# Fitting an antibody to a molybdopterin synthase sulfur carrier

The site on this target, a molybdopterin synthase sulfur carrier subunit from Pseudomonadota, posed a problem of mixed chemistry. Hydrophobic side chains lay on its strands, close to acids and amides, so a binder had to cover greasy surface without stranding polar groups. Every structure and binding outcome here was computed, not measured.

Target sequence: MSKPITLLYFAWLRERIGLAHEEIVLPDDVDTVEALIGYLRARGPRYAEALRPHETIRCAINQDFVEAGSRIHANDEVAFFPPVTGG

Starting antibody Fv: VH: QVQLVQSGAEVKKPGASVKVSCKASGYTDLHYNIHWVRQAPGQGLEWMGWIYMSNGRTNFAQIFQGRVTLTRDTSISTAYMDLNRLKSDDTAVYYCARSEYYVPGVSYGGMEVWGAGTTVTVSS VL: DIQMTQSPSSLSASVGDRVTITCQASQDINIALNWYQQQPGKAPKLLIYDADNLETGVPSRFSGSGSGTDFTFTISSLQPEDIGTYYCQQSYLFFTFGGGTKLEIK

Here is the predicted structure of the unmutated complex.
């Protein structure tokens, strides 16, 4: 089954990736935030640079903070942004 | 180029309701919040609530819970604020304002675009 | 609710003066603090977001600082067009404005 999702990128993530948002369809086996990050990094060097392992990137699903093990469902809106710091 | 255009002034009697519109122009997507903020004559700014344009989720200040309804029409990029059971102290200028994204416990920007305001006068 | 205590409530200063306005939050809000200017008869305008970031198009004489509970807004050299009321606003949990600081130019 396909899993359509909306991705949002903020701050320097937006600049590194080159997009503010996109709609993509995920395979069924990409079912957590951690798996999604790995999937996105494999798409190309801009994604790999923006979403490095060990980067303290924050994630929200449908405007609620989530952790790496949180599950992703069809039609979710998944947002990535830097840690809350000054500038 | 990015603008929020609000509906015109309203004069209402106590007990009535009012619906104010806020049309967003110059935007290419719906991934933003529309906030409603009011200002009584000679007073400060008071946040009422927000609606997320993409999915219609809402949040309200506790004092407005049950009196305010926020809706939107995505086909015309317009948000609406309904305030019912009006009292004279609801006389104020009602602003709409846009922010990019909000998640509790995370700071990410402010309300960067504001409408010009809609004056609502409630008099007996 | 997170309360914002803004001071002073009003002040009067001369062109060229350094102006400082403060806000105190009732709890730790990290850097989730924004500053707005409202000129007479106009809608508010965002000046500073996330404590110390200058909004695009805002003159560099405006600045902000702070984190946690104590925040400061500064105009380094006051200009005639800076009249109005200044508001802080927290966005950490819901949204709360400070009471405002009315700035007059003498």
């Amino acid at each position: 089954m396909s899993k359509p999702i909306t991705l949002l990128y903020f701050a320097w993530l937006r600049e590194r990736i080159g997009l503010a948002h996109e709609e993509i369809v995920l395979p069924d086996d990409v079912d957590t935030v951690e798996a999604l990050i790995g999937y996105l990094r494999a798409r190309g060097p801009r994604y790999a640079e923006a979403l490095r392992p060990h980067e303290t990137i924050r994630c929200a699903i449908n405007q609620d903070f989530v952790e790496a093990g949180s599950r992703i469902h069809a039609n979710d809106e998944v947002a990535f942004f830097p840690p809350v710091t000054g500038g | 180029q990015v603008q929020l255009v609000q509906s015109g002034a309203e004069v209402k009697k106590p007990g009535a309701s009012v619906k104010v519109s806020c049309k967003a122009s110059g935007y290419t997507d719906l991934h933003y919040n529309i906030h409603w903020v009011r200002q009584a004559p000679g007073q400060g700014l008071e946040w009422m609530g927000w609606i997320y344009m993409s999915n219609g989720r809402t949040n309200f200040a506790q004092i407005f819970q049950g009196r305010v309804t926020l809706t939107r029409d995505t086909s015309i990029s317009t948000a609406y604020m309904d305030l019912n059971r009006l009292k004279s102290d609801d006389t104020a200028v009602y602003y709409c304002a846009r922010s990019e994204y909000y998640v509790p416990g995370v700071s990410y920007g402010g309300m960067e675009v504001w409408g010009a305001g809609t004056t609502v006068t409630v008099s007996s | 609710d997170i309360q914002m205590t803004q001071s002073p409530s009003s002040l009067s200063a001369s062109v060229g003066d350094r102006v400082t306005i403060t806000c105190q939050a009732s709890q730790d809000i990290n850097i989730a603090l924004n500053w707005y200017q409202q000129q007479p008869g106009k809608a508010p305008k965002l000046l500073i977001y996330d404590a110390d970031n200058l909004e695009t198009g805002v003159p560099s004489r405006f600045s902000g600082s702070g984190s946690g509970t104590d925040f400061t807004f500064t105009i380094s050299s006051l200009q005639p067009e800076d009249i109005g009321t200044y508001y802080c606003q927290q966005s950490y949990l819901f949204f709360t404005f400070g009471g405002g600081t009315k700035l007059e130019i003498k």

Residues are numbered sequentially along each chain, not by an antibody numbering scheme. Each candidate was built on, and compared with, the best design so far, called the incumbent.

## The middle of the site

The first candidate carried VH Y101R. This CDR-H3 tyrosine lay against target L8, F10, Q63 and A79 and hydrogen-bonded to the Q63 backbone. Think of Y101R as a predicted downgrade to binding. No reliable pose emerged, plausibly because a charge suited this largely hydrophobic spot poorly.

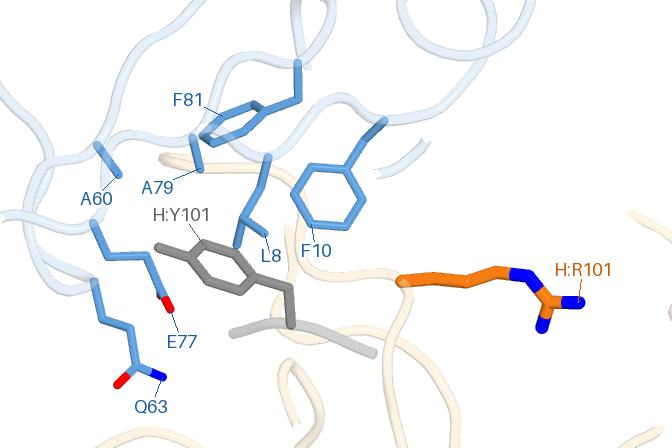
VH Y101R, laid onto the earlier pose near target L8, F10 and Q63, with the old side chain gray, the new one orange and target residues blue. Throughout, dashed lines are the polar contacts of just the one model drawn; only those that persist from model to model count as bonds in the text.

Next came VH H31W/R57F/Y101F. Besides changing the tyrosine, it replaced H31, which touched target L8 and H21 and hydrogen-bonded to E77, and R57, which bonded to the target's N62 backbone and formed a salt bridge with D64. The predicted effect on binding was unfavorable. The complex could not be modelled with confidence. All three substitutions removed polar bonds, but none could be singled out.

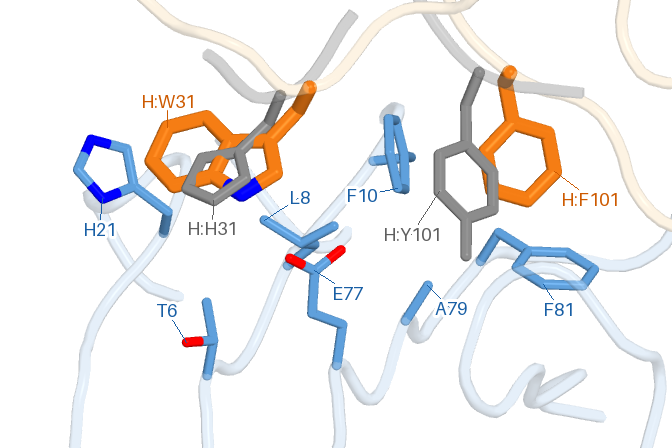
VH Y101F and H31W near target L8, F10, H21 and E77.

VH Y102L replaced a tyrosine that only grazed target Q63. The variant gave a predicted loss of affinity. Its pose was uncertain, and so marginal a contact did not explain the result.

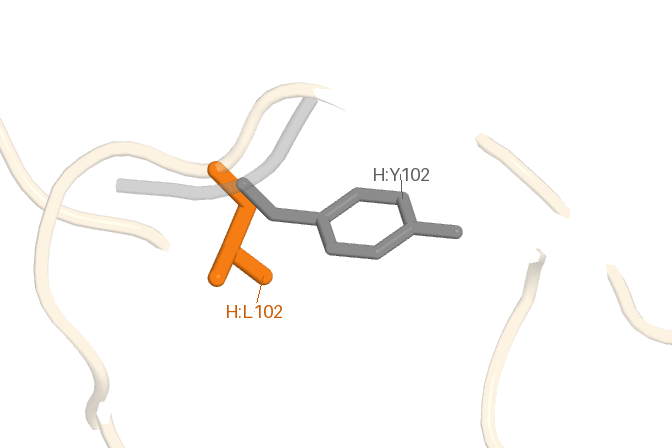
VH Y102L, with no target residue close enough to be drawn.

VH Y52L changed a CDR-H2 tyrosine that rested on target Q63 and E77 and hydrogen-bonded to the latter. With Y52L, the binder was expected to bind about as tightly. Leucine retained Q63, while VH Y101 picked up a bond to target E77, perhaps compensating. The starting design remained the incumbent.

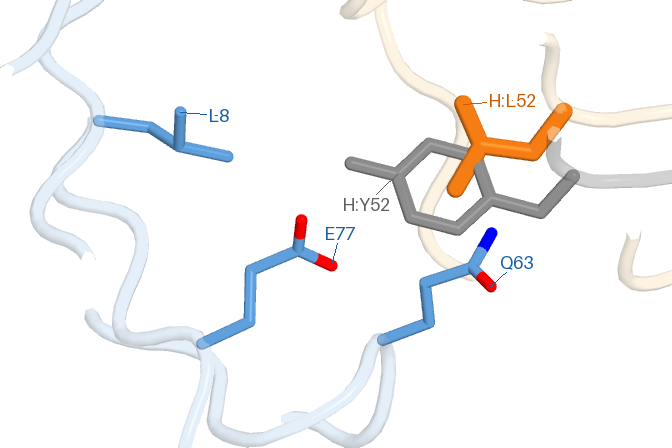
VH Y52L beside target L8, Q63 and E77.

## Around target L8 and H21

VH H31F exchanged the CDR-H1 histidine, with its contacts to target L8, H21 and E77, for phenylalanine. Relative to the incumbent, it seemed to strongly favor complex formation in the model, and it was carried forward. The ring covered target T6, L8, H21 and E77, and VH S54 now supplied a hydrogen bond to E77. Broader nonpolar coverage apparently outweighed the losses, which included the salt bridge from VH E100 to target R14.

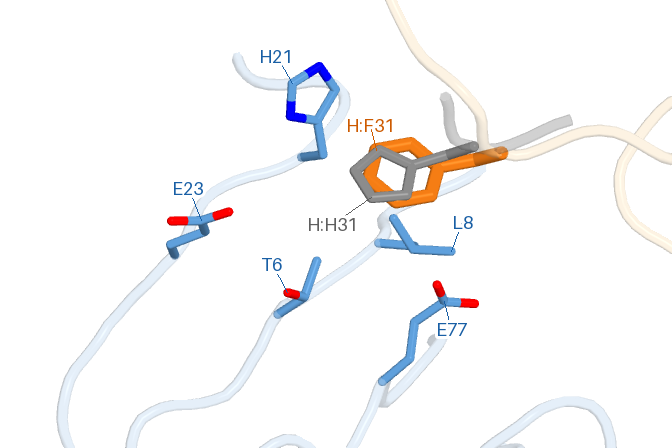
VH H31F among target T6, L8, H21 and E77.

VH F31L put a branched aliphatic side chain in place of that ring. The prediction was a binder far less potent at binding the target. Leucine still reached target T6, L8 and H21 but not E77. Hydrophobicity alone seemed insufficient, and the broad, flat shape of phenylalanine probably mattered.

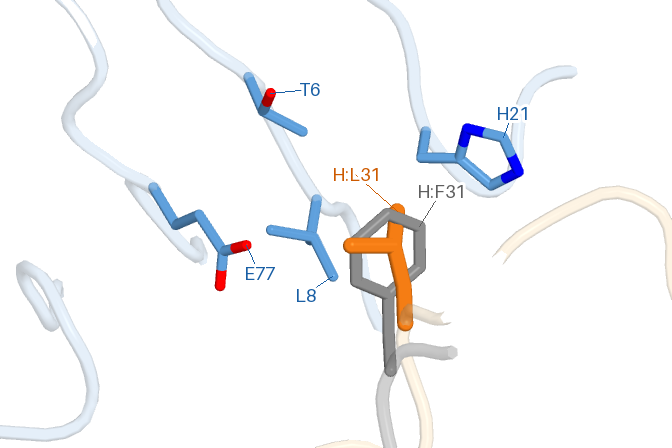
VH F31L against target T6, L8, H21 and E77.

VH F31V/Y101L/V106T altered the same ring, the central tyrosine, and a valine touching target F65 and F81. The trio amounted to a large predicted downgrade. No trustworthy pose was found. Losing the ring at VH 31 may have contributed, though the substitutions could not be separated.

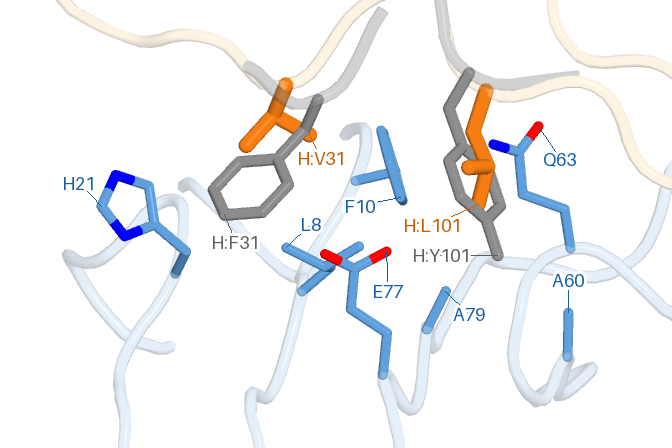
VH Y101L and F31V near target L8, F10, H21 and Q63.

## From target F81 across the strands

VH P104R/V106Y/Y108L reworked CDR-H3, where P104 brushed target Q63, V106 met F65 and F81, and Y108 leaned on V84. Its computed effect on binding was favorable, and it became the incumbent, retaining VH F31.

VH Y106 spanned target F65, F81 and V84 and hydrogen-bonded to the P82 backbone. VH L108 settled against target F10 and F81, while VH R104 merely skimmed F65. Fuller coverage of the aromatic patch was a likely reason, although the credit belonged to the set.

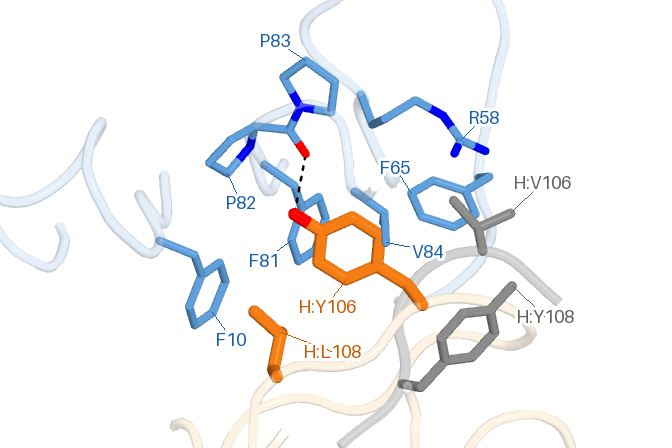
VH V106Y and Y108L near target F10, F65, F81, P82 and V84.

VH F31N placed a small amide where the ring had covered target T6, L8, H21 and E77. The predicted result was a large affinity loss. The pose shifted, and asparagine instead met target A20, bonding to its backbone. This suggested that phenylalanine helped hold the whole antibody in register.

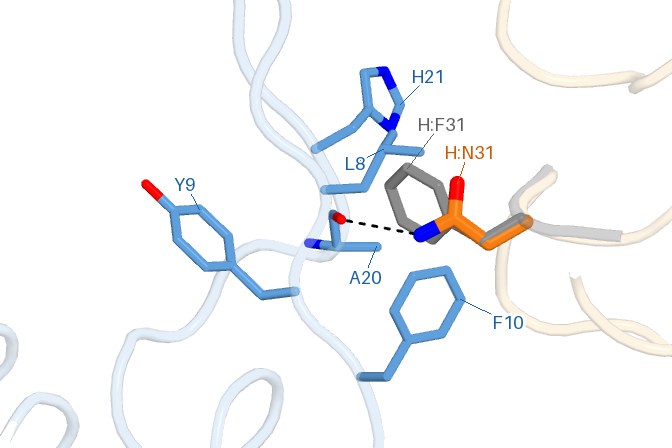
VH F31N near target L8, A20 and H21, with the old binder laid onto the new pose.

VH Y101W enlarged the residue that now contacted target L8, F10, Q63, A79 and F81 and bonded to the Q63 backbone. With Y101W, the binder was expected to bind much less tightly. Tryptophan lost that bond but kept the other contacts and reached target A60 and N62. Its rigid bulk may have crowded the center, since touching more residues need not mean fitting them better.

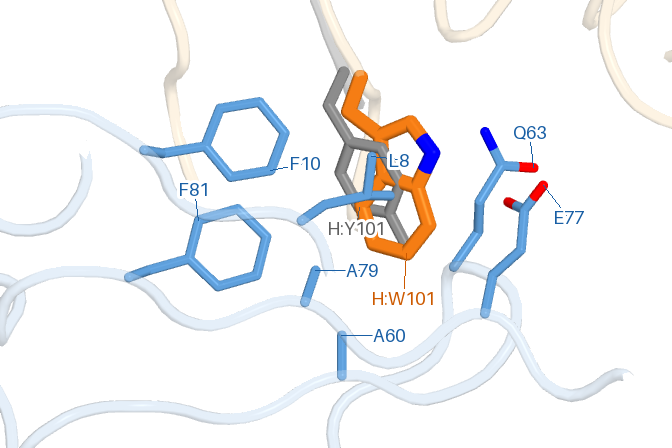
VH Y101W among target L8, F10, A60, Q63, A79 and F81.

## The polar rim

VH R57Q neutralized the arginine that engaged the target's N62 backbone and D64 carboxylate. Relative to the incumbent, it was predicted to disfavor complex formation. Glutamine made a hydrogen bond to target Q63 instead, apparently a poor trade for the salt bridge and backbone bond.

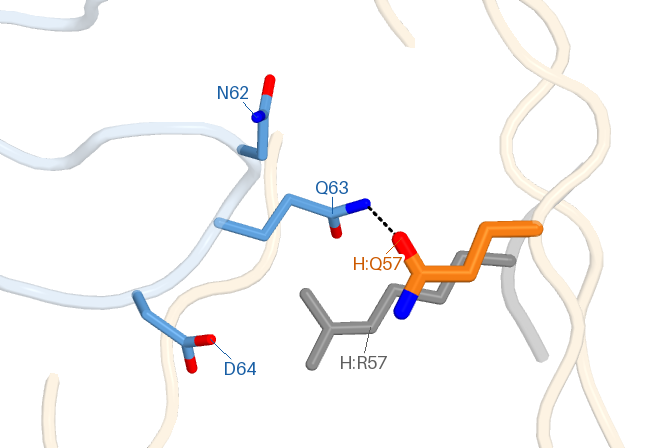
VH R57Q beside target N62, Q63 and D64.

VH S54H replaced the serine hydrogen-bonded to target E77. The model suggested that it rendered the binder less potent at binding. Histidine preserved the bond, but VH F31 lost target E77, and VH W50 and Y101 lost interactions with target Q63. The larger side chain may have displaced its neighbors.

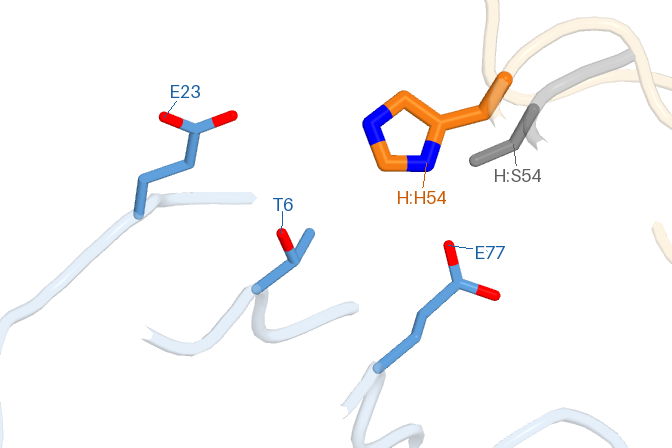
VH S54H near target T6, E23 and E77.

## CDR-H3 and the target's phenylalanines

VH L108E introduced an acid where leucine lay against target F10 and F81. Think of it as a steep downgrade in predicted binding. Glutamate only skirted target F10, A11 and F81, and VH Y106 lost its bond to the target's P82 backbone. A carboxylate probably offered these rings little to replace the leucine.

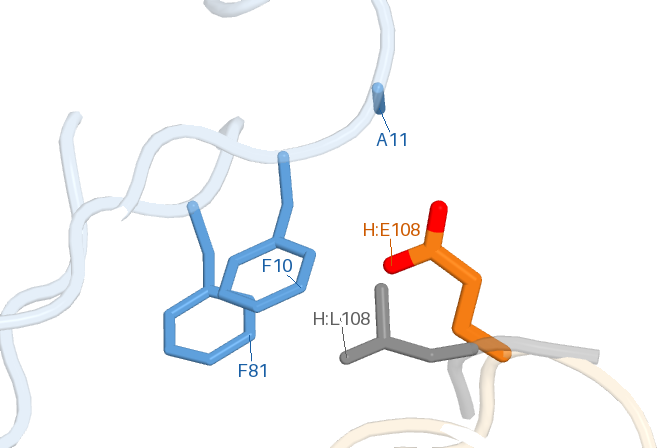
VH L108E near target F10, A11 and F81.

VH R57K/R104Y/Y106I changed the arginine bound to target N62 and D64, the arginine skimming F65, and the tyrosine spanning F65 to V84. The modelled effect on binding was unfavorable. Lysine kept the salt bridge but not the backbone bond, and VH Y104 remained peripheral. Isoleucine held target F65 and F81 but lost P82 and V84. Either set of losses could have mattered.

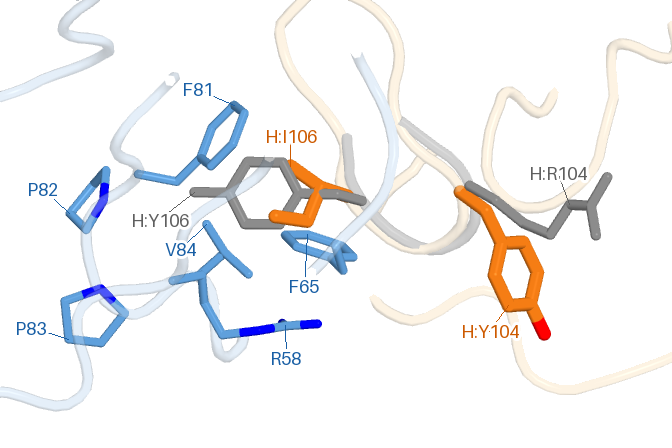
VH Y106I and R104Y near target F65, F81, P82 and V84.

VH Y52S/V103I/L108D replaced the tyrosine at target Q63 and E77, a valine touching D64, F65 and F81, and the leucine at F10 and F81. Predicted affinity stayed near parity, and the incumbent was kept.

Aspartate made no lasting contact, but VH I103 reached target F10, A60 and F81. VH S52, N33 and N55 bonded to target Q63, and N55 also to E77. Isoleucine may have covered for the missing leucine, so the tie did not show that an acid was harmless by itself.

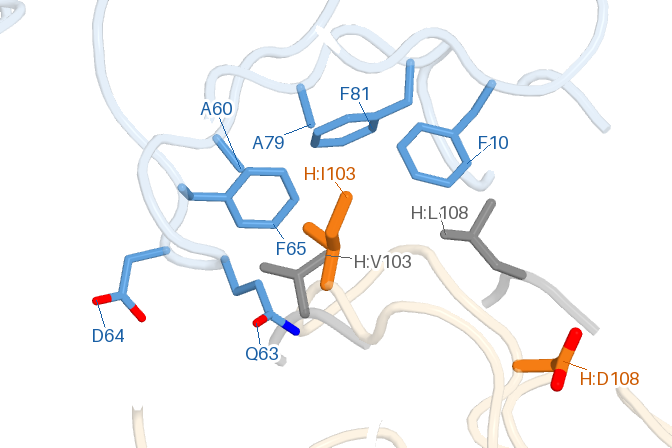
VH V103I and L108D near target F10, A60, F65 and F81.

VH Y106V restored the original valine in place of the tyrosine that touched target F65, F81 and V84 and bonded to the P82 backbone. With Y106V, the binder was expected to bind far less tightly. Valine scarcely reached target V84, and VH L108 lost target F10. This isolated the tyrosine's value in the remodelled loop, probably a matter of both its reach and its hydroxyl.

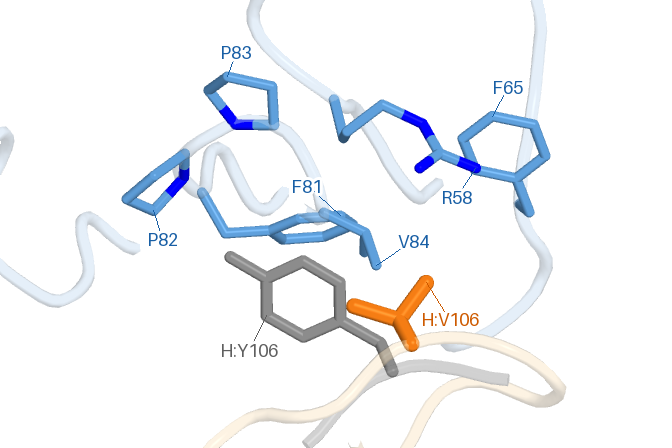
VH Y106V near target F65, F81, P82 and V84.

VH Y101M replaced the central tyrosine, still in contact with target L8, F10, Q63, A79 and F81. Relative to the incumbent, it seemed to favor complex formation in the model, and it was kept. Methionine retained target L8, F10, Q63 and F81 while giving up A79 and the bond to the Q63 backbone. The contacts alone did not explain the gain, but a flexible nonpolar chain may have fitted more easily than a ring.

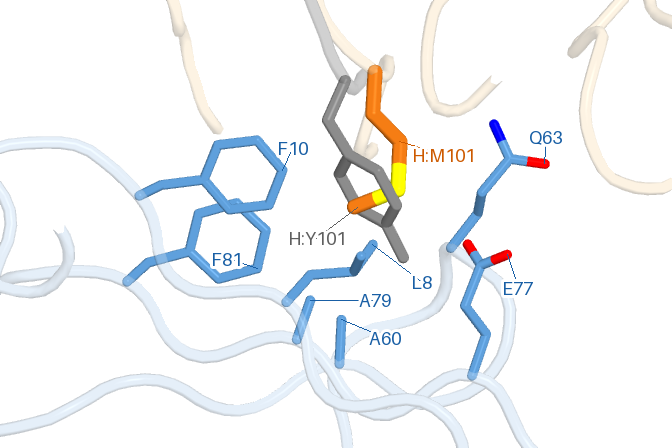
VH Y101M among target L8, F10, Q63 and F81.

## What the site asks of a binder

The best design combined VH H31F/Y101M/P104R/V106Y/Y108L and left VL unchanged. It had a confidently modelled interface and was predicted to bind far better than the starting design.

Final sequence: VH: QVQLVQSGAEVKKPGASVKVSCKASGYTDLFYNIHWVRQAPGQGLEWMGWIYMSNGRTNFAQIFQGRVTLTRDTSISTAYMDLNRLKSDDTAVYYCARSEMYVRGYSLGGMEVWGAGTTVTVSS VL: DIQMTQSPSSLSASVGDRVTITCQASQDINIALNWYQQQPGKAPKLLIYDADNLETGVPSRFSGSGSGTDFTFTISSLQPEDIGTYYCQQSYLFFTFGGGTKLEIK

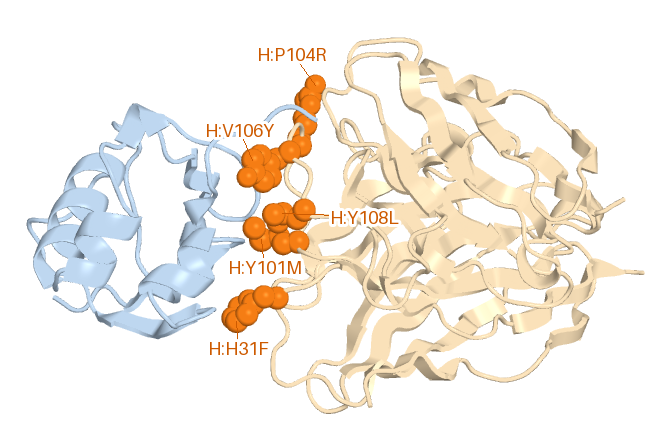
The whole final complex, with the target pale blue, the binder pale orange and side chains that differ from the start as orange spheres.

The predictions favored a hydrophobic center with a polar rim, supplied almost entirely by VH. They favored phenylalanine at VH 31 over target T6, L8 and H21, and flexible methionine at VH 101 against target L8, F10 and F81. Around target F81, they favored aliphatic side chains at VH 103 and 108, and a tyrosine at VH 106 able to reach the target's P82 backbone. At the rim, they favored arginine at VH 57 for target N62 and D64, and a small donor at VH 54 for target E77. VH 52 was more tolerant, and the role of VH R104 remained unresolved.

The predictions argued against leucine or asparagine at VH 31, arginine or tryptophan at VH 101, leucine at VH 102, a short side chain at VH 106, and an uncompensated acid at VH 108.